# A nanobody interface with HypA

The target is hydrogenase maturation factor HypA from Haloarculaceae.

Target sequence: MHEFSIAAQILDTAREHAEEEGASYVTRLEIEVGEASHVNPRQLETCMDAAKTDTIAAQATVEIETAAPYAECACGWRGEPAVAENALVYAPDLTCPSCGERIDLAGGDSCRLMSLTVSDEVSDTEESADERESGETA

Starting nanobody: QLQLVESGGGLVQAGGSLRLSCTASGSADVMGWFRQGPGKEREFVAVISRSGAITYYVDSVKGRFTISRDNAKNTLYLQMNSLKSEDTAVYYCAAEIIRGGDYEDYWGKGTRVTVSS

Computed backbone of the complex, before any changes:
Amino acid sequence: MHEFSIAAQILDTAREHAEEEGASYVTRLEIEVGEASHVNPRQLETCMDAAKTDTIAAQATVEIETAAPYAECACGWRGEPAVAENALVYAPDLTCPSCGERIDLAGGDSCRLMSLTVSDEVSDTEESADERESGETA
Amino acid sequence: QLQLVESGGGLVQAGGSLRLSCTASGSADVMGWFRQGPGKEREFVAVISRSGAITYYVDSVKGRFTISRDNAKNTLYLQMNSLKSEDTAVYYCAAEIIRGGDYEDYWGKGTRVTVSS
């Protein structure tokens, strides 16, 4: 369920952005998967490929990259938290190694849409838009 | 502590239709339906995004089942048409709330659907 839920949410976000830009199609999706998330990147890719089929992103290339977790403390410490050995899931030690205060993750703990590319053209071939430089924004 | 209550299950002849409902005690990000047939593992049926614009179905129900939601009522629906005996199962409502890197899954108790020949 979780990877399908994330895929559906990403596609919903992409559709909303494409509609705001007045675009007809989504051609590329760039997704970040935090290593401290409960998301399996390979399962997410499979779910994205399945869920995009009847959407404006049906022919989009899905690119997934991972991000290492990090935490920040009010004392000024920043770094990757220690993790529990043999955990089935990421289980960080949320105690600041510098001052001993409790900290929270600042990144690498979520799955999110980083950027997308849109187009007004239906591209059954990659040759149809050879002269256009993309002004894509995410 | 989101609560999900399914309704609309029952006995129906093959080729018939049923509409399942699931009322949630609050809002959820993604909602979906699962089912468990006799002697089988629970399987995915359909999922719908928060906006309702993104849906996905298992191949065996595509074209026959329609998932929808009414966010004003916190209610999920499954319209099941052209029912077959293999659709006989307990149908479970599922909801997910996504918070940063965490998620919370919630399940209903199920509603029984029996399709007779």

All structures and binding effects described here come from computation, not from measurement.

## Around the CDR2 loop

The first design, S51G (numbered sequentially along the chain), is expected to reduce affinity greatly. In the starting nanobody, our initial reference, Ser51 hydrogen-bonds to target Asp12 and Arg15, with a further backbone bond to Asp12. With glycine, no reliable binding mode emerges, perhaps because the hydroxyl is gone and the loop is more flexible.

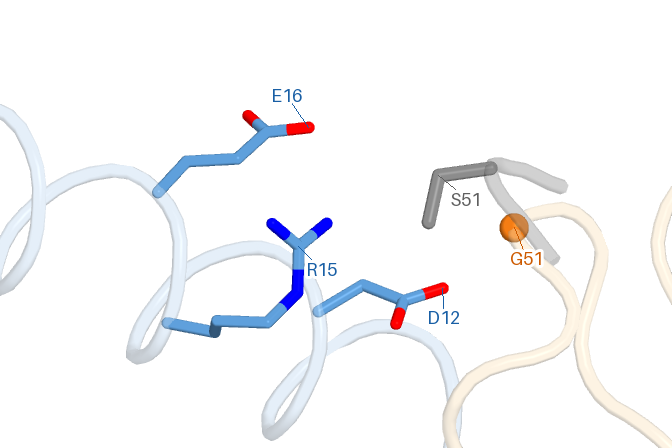
S51G, with the old side chain in gray, the new residue in orange and target Asp12, Arg15 and Glu16 in blue. These views use one predicted model apiece and draw its polar contacts as dashes; a bond that most other predictions lack is treated as absent in the text.

Y56M is expected to leave affinity about the same. Methionine rests against target Phe4 and Ala50 as tyrosine does, suggesting that this hydrophobic patch does not require a ring. The binder shifts, however: Ser51 loses its bond to target Arg15 and its backbone bond to Asp12, and binder Ile54 also parts from Asp12. The reference keeps tyrosine.

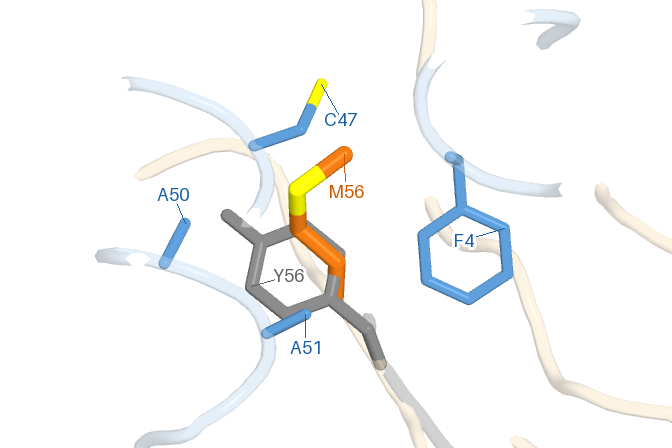
Y56M beside target Phe4, Ala50 and Ala51.

For S49F, a large reduction in affinity is expected. Binder Ser49 lies against target Ala8 and Asp12 and hydrogen-bonds to the latter. Phenylalanine cannot make that bond and is probably too bulky so close to the helix. The mutant cannot be placed with confidence and is dropped.

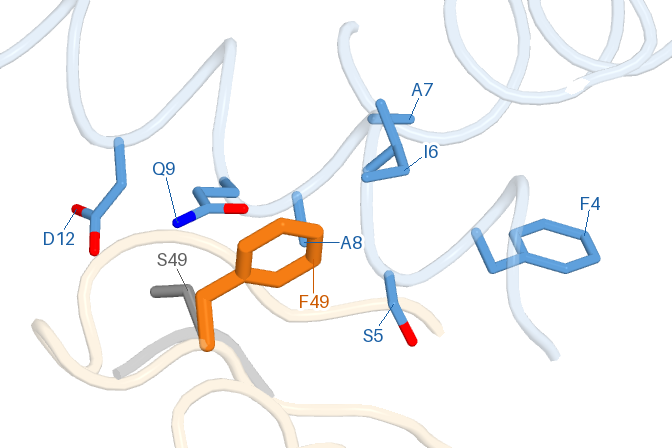
S49F laid onto the reference pose, with target Ala8, Gln9, Asp12 and their neighbours.

## CDR3 and the target's N-terminal helix

With D102Y, expected affinity hardly moves. Binder Asp102 only grazes target His38, and tyrosine finds no lasting partner, although binder Tyr103 gains contact with target Ile6. The ring seems to add little, and the reference stands.

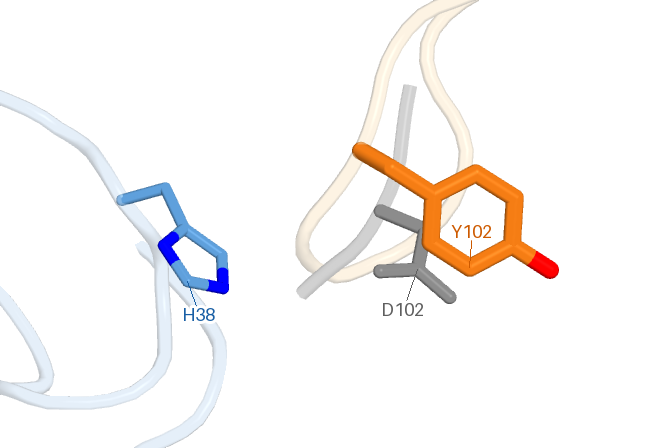
D102Y shown with target His38.

S51T is expected to reduce affinity. Threonine preserves the hydrogen bonds to target Asp12 and Arg15 and even adds packing against Asp12, so the contacts do not explain the loss. Serine stays.

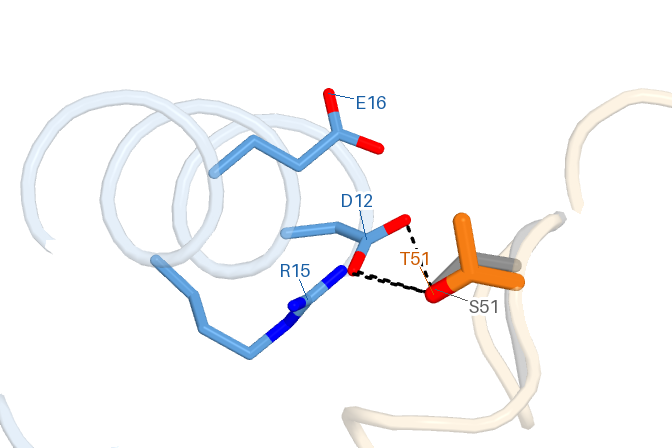
S51T with target Asp12, Arg15 and Glu16.

E96D is expected to enhance affinity. Binder Glu96 hydrogen-bonds to target His2 and Ser5, whereas aspartate gives up His2, keeps the Ser5 bond and also packs against that serine. Both side chains are acidic, so the gain plausibly comes from a better fit of the shorter one. This design becomes the reference.

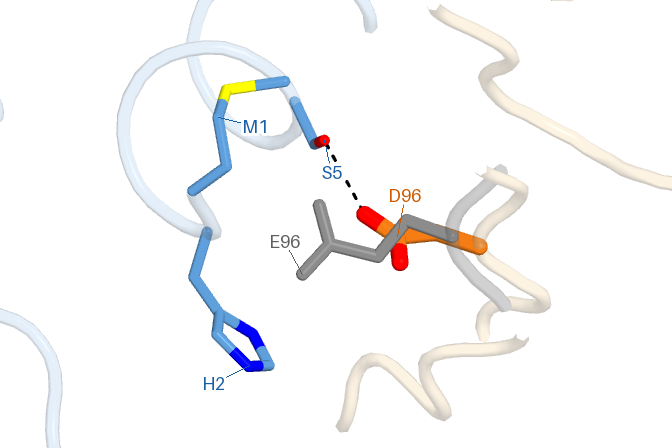
E96D near target Met1, His2 and Ser5.

The pair I54F/G101D is expected to reduce affinity sharply. In the reference, Ile54 nestles among target Ala8, Leu11, Asp12 and Thr55, while binder Gly101 brushes target Ser110 and Cys111. The double mutant has no dependable placement and is discarded. Either larger side chain might crowd the target, and this design cannot separate their effects.

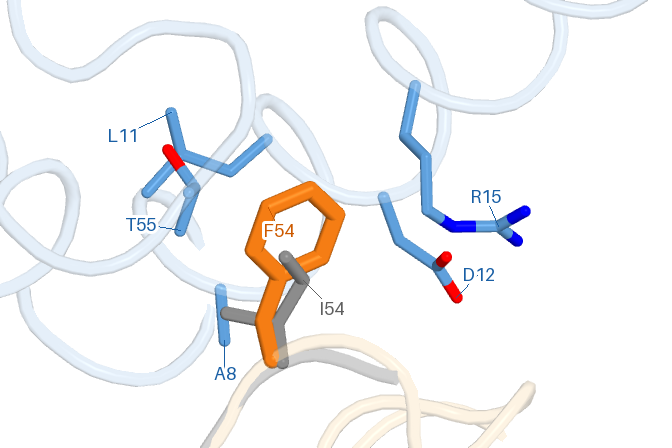
I54F superimposed on the reference pose, with target Ala8, Leu11, Asp12, Arg15 and Thr55.

Little change in affinity is expected from Y103I. Isoleucine covers target His2 and Ile6 just as tyrosine does, which suggests that nonpolar bulk matters more here than the ring or its hydroxyl. The reference retains Tyr103.

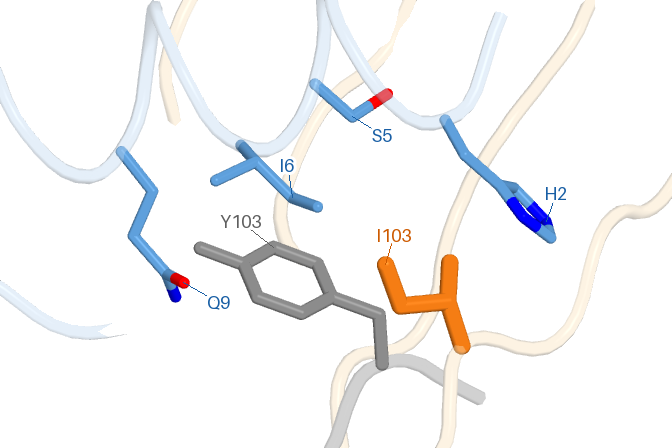
Y103I alongside target His2, Ser5, Ile6 and Gln9.

The mutation D102F is expected to enhance affinity. Binder Asp102 makes glancing contact with target Asp109, and phenylalanine lightly touches both Asp109 and Ser110. Elsewhere, binder Ser49 loses its packing against target Ala8. Removing a negative charge near Asp109 could help, but tyrosine also removes it and brings no gain in the starting nanobody. The missing hydroxyl or the presence of Asp96 may matter; these faint contacts leave the cause open. D102F joins E96D in the reference.

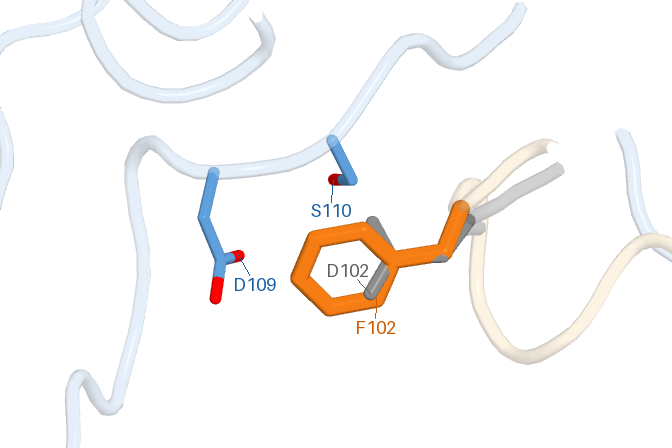
D102F with target Asp109 and Ser110.

## The polar helix face, the Cys111 loop and the N-terminus

S51W is expected to reduce affinity severely. In place of the serine that bonds to target Asp12 and Arg15, the large indole yields no credible complex. It probably can neither fit the space nor reproduce those bonds, and it is not kept.

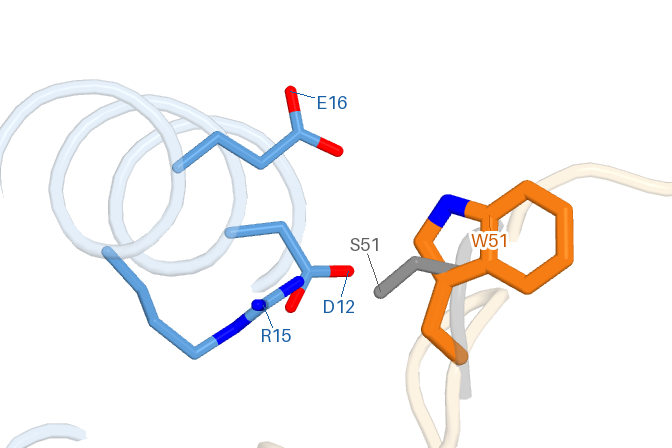
S51W beside target Asp12, Arg15 and Glu16.

On its own, G101D is expected to reduce affinity. In the current reference, Gly101 forms a backbone-to-backbone hydrogen bond with target Cys111, which aspartate trades for packing against Ser110. Glycine, having no side chain, may permit the close approach that this bond needs, and it stays. The loss is smaller than for I54F/G101D, hinting that Phe54 adds harm, though the references differ.

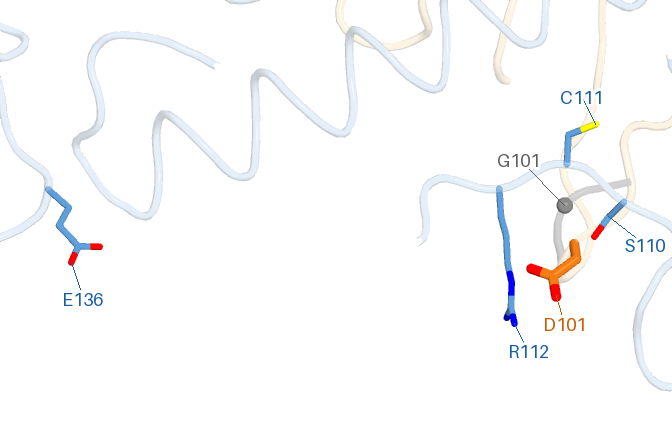
G101D near target Ser110, Cys111 and Arg112.

A steep reduction in affinity is expected for S51K. The hydrogen-bonded arrangement of binder Ser51 with target Asp12 and Arg15 gives way to an uncertain binding mode. Lysine could in principle pair with Asp12, but its length and the positive Arg15 nearby may work against it. The reference is unchanged.

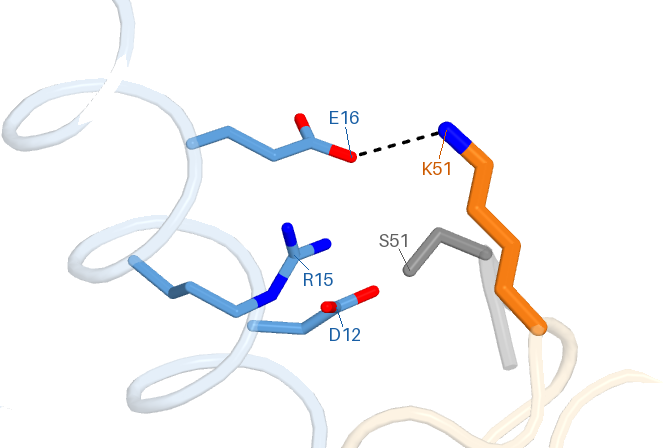
S51K and target Asp12, Arg15 and Glu16.

Together, G32L/R50K are expected to enhance affinity. Binder Gly32 has no stable contact, while leucine just reaches target Met1, Phe4 and Ser5. Binder Arg50 skims target Gln9 and Asp12, and lysine skims only Asp12. Elsewhere, binder Asp96, Phe102 and Tyr103 gain packing against target Ser5, Ser110 and His2, respectively. Binder Val30 loses contact with target Gln9, and binder Ser51 loses its backbone bond to Asp12. The interface may be settling more snugly around CDR3, but neither mutation can be credited alone. Both enter the reference.

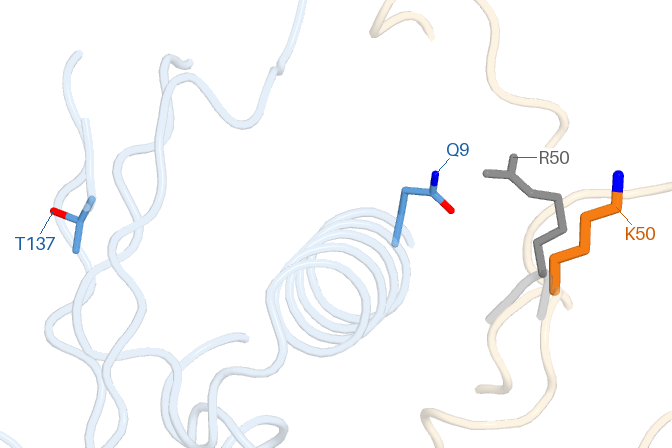
R50K with target Gln9 and Thr137.

S51R is expected to reduce affinity. Arginine replaces the hydrogen bonds to target Asp12 and Arg15 with a salt bridge to Glu16, while bringing its positive charge close to Arg15. Binder Ser49 also loses its bond to Asp12. The new ion pair apparently cannot repay these costs, so serine remains.

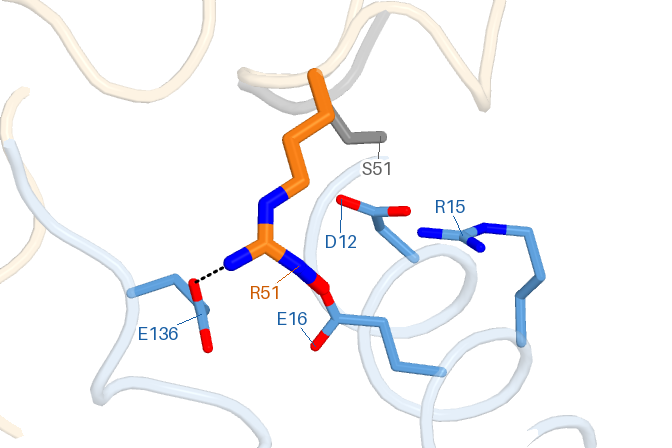
S51R among target Asp12, Arg15, Glu16 and Glu136.

## The flanks of CDR2

With I54M, affinity is expected to be reduced. Binder Ile54 contacts target Ala8, Leu11 and Asp12; methionine exchanges Ala8 for Thr55, and binder Asp96 no longer packs against target Ser5. The branched, less flexible isoleucine may match this surface better, and it is retained.

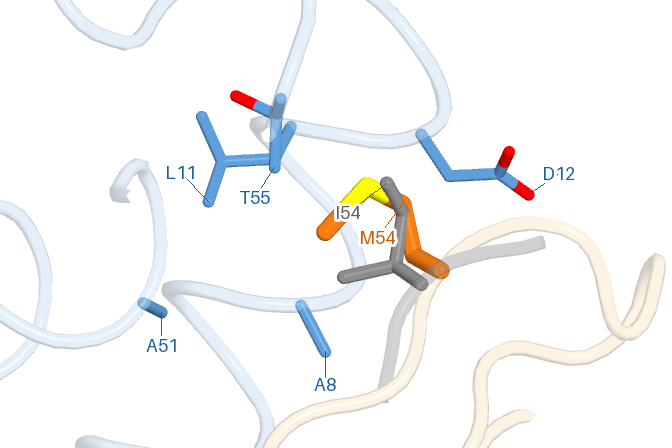
I54M with target Ala8, Leu11, Asp12 and Thr55.

S49T is expected to have little effect on affinity. Threonine keeps serine's hydrogen bond and packing with target Asp12 and adds contact with Ala8. Set beside S49F, this suggests that the site accepts small residues bearing a hydroxyl. The reference keeps Ser49.

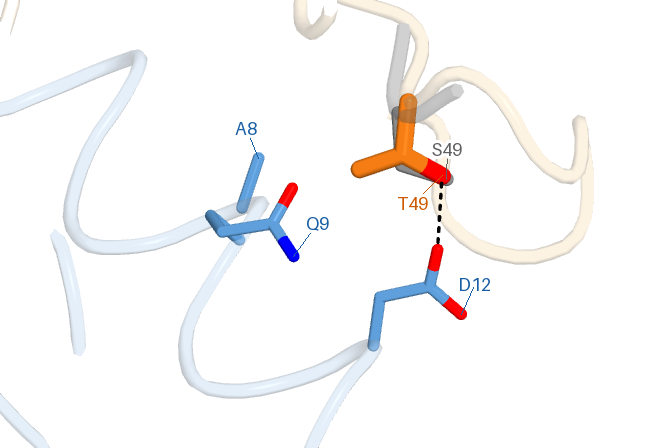
S49T next to target Ala8, Gln9 and Asp12.

For A53V/Y56F, expected affinity is essentially unchanged. Valine leans on target Arg15 as alanine does. Binder Tyr56 contacts target Ala50 and Ala51, whereas phenylalanine contacts Phe4 and Ala51. Similar nonpolar packing seems to serve about equally well, though opposing effects could cancel. Neither mutation is carried forward.

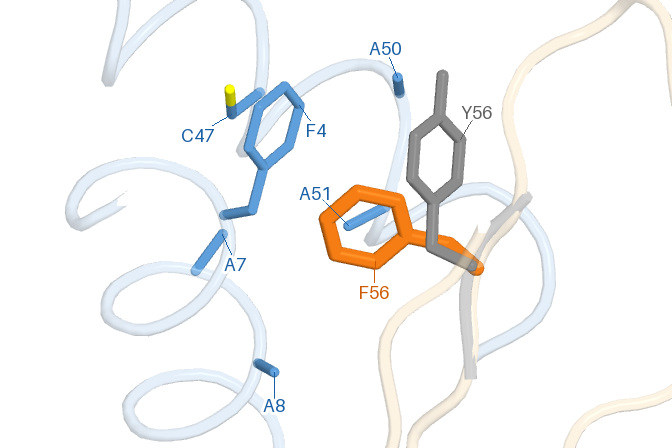
Y56F beside target Phe4, Ala50 and Ala51.

## The whole interface

The best design overall carries G32L/R50K/E96D/D102F, a combination expected to enhance affinity greatly over the starting nanobody, and its interface is predicted with confidence.

Final sequence: QLQLVESGGGLVQAGGSLRLSCTASGSADVMLWFRQGPGKEREFVAVISKSGAITYYVDSVKGRFTISRDNAKNTLYLQMNSLKSEDTAVYYCAADIIRGGFYEDYWGKGTRVTVSS

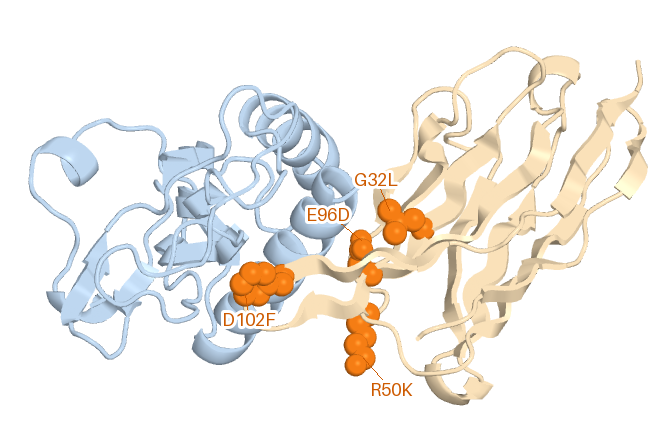
The final complex, with the target in pale blue, the binder in pale orange and the side chains changed by G32L/R50K/E96D/D102F as orange spheres.

The predictions favor small hydroxyl side chains facing target Asp12 and Arg15. Binder position 49 accepts serine or threonine, while position 51 prefers serine to every replacement tried, even threonine. Beside this polar centre, they favor isoleucine at binder position 54 against target Ala8 and Leu11, and tolerate tyrosine, methionine or phenylalanine at 56.

In the binder's CDR3, they favor the short acid Asp96 against target Ser5, glycine at 101 for backbone pairing with target Cys111, phenylalanine at 102, and nonpolar bulk at 103 over target His2 and Ile6. Binder Leu32 and Lys50 are supported only as a pair. The changes to avoid, by these predictions, are replacing Ser51, putting a bulky ring at 49, exchanging Ile54 for methionine or possibly phenylalanine, and placing aspartate at 101.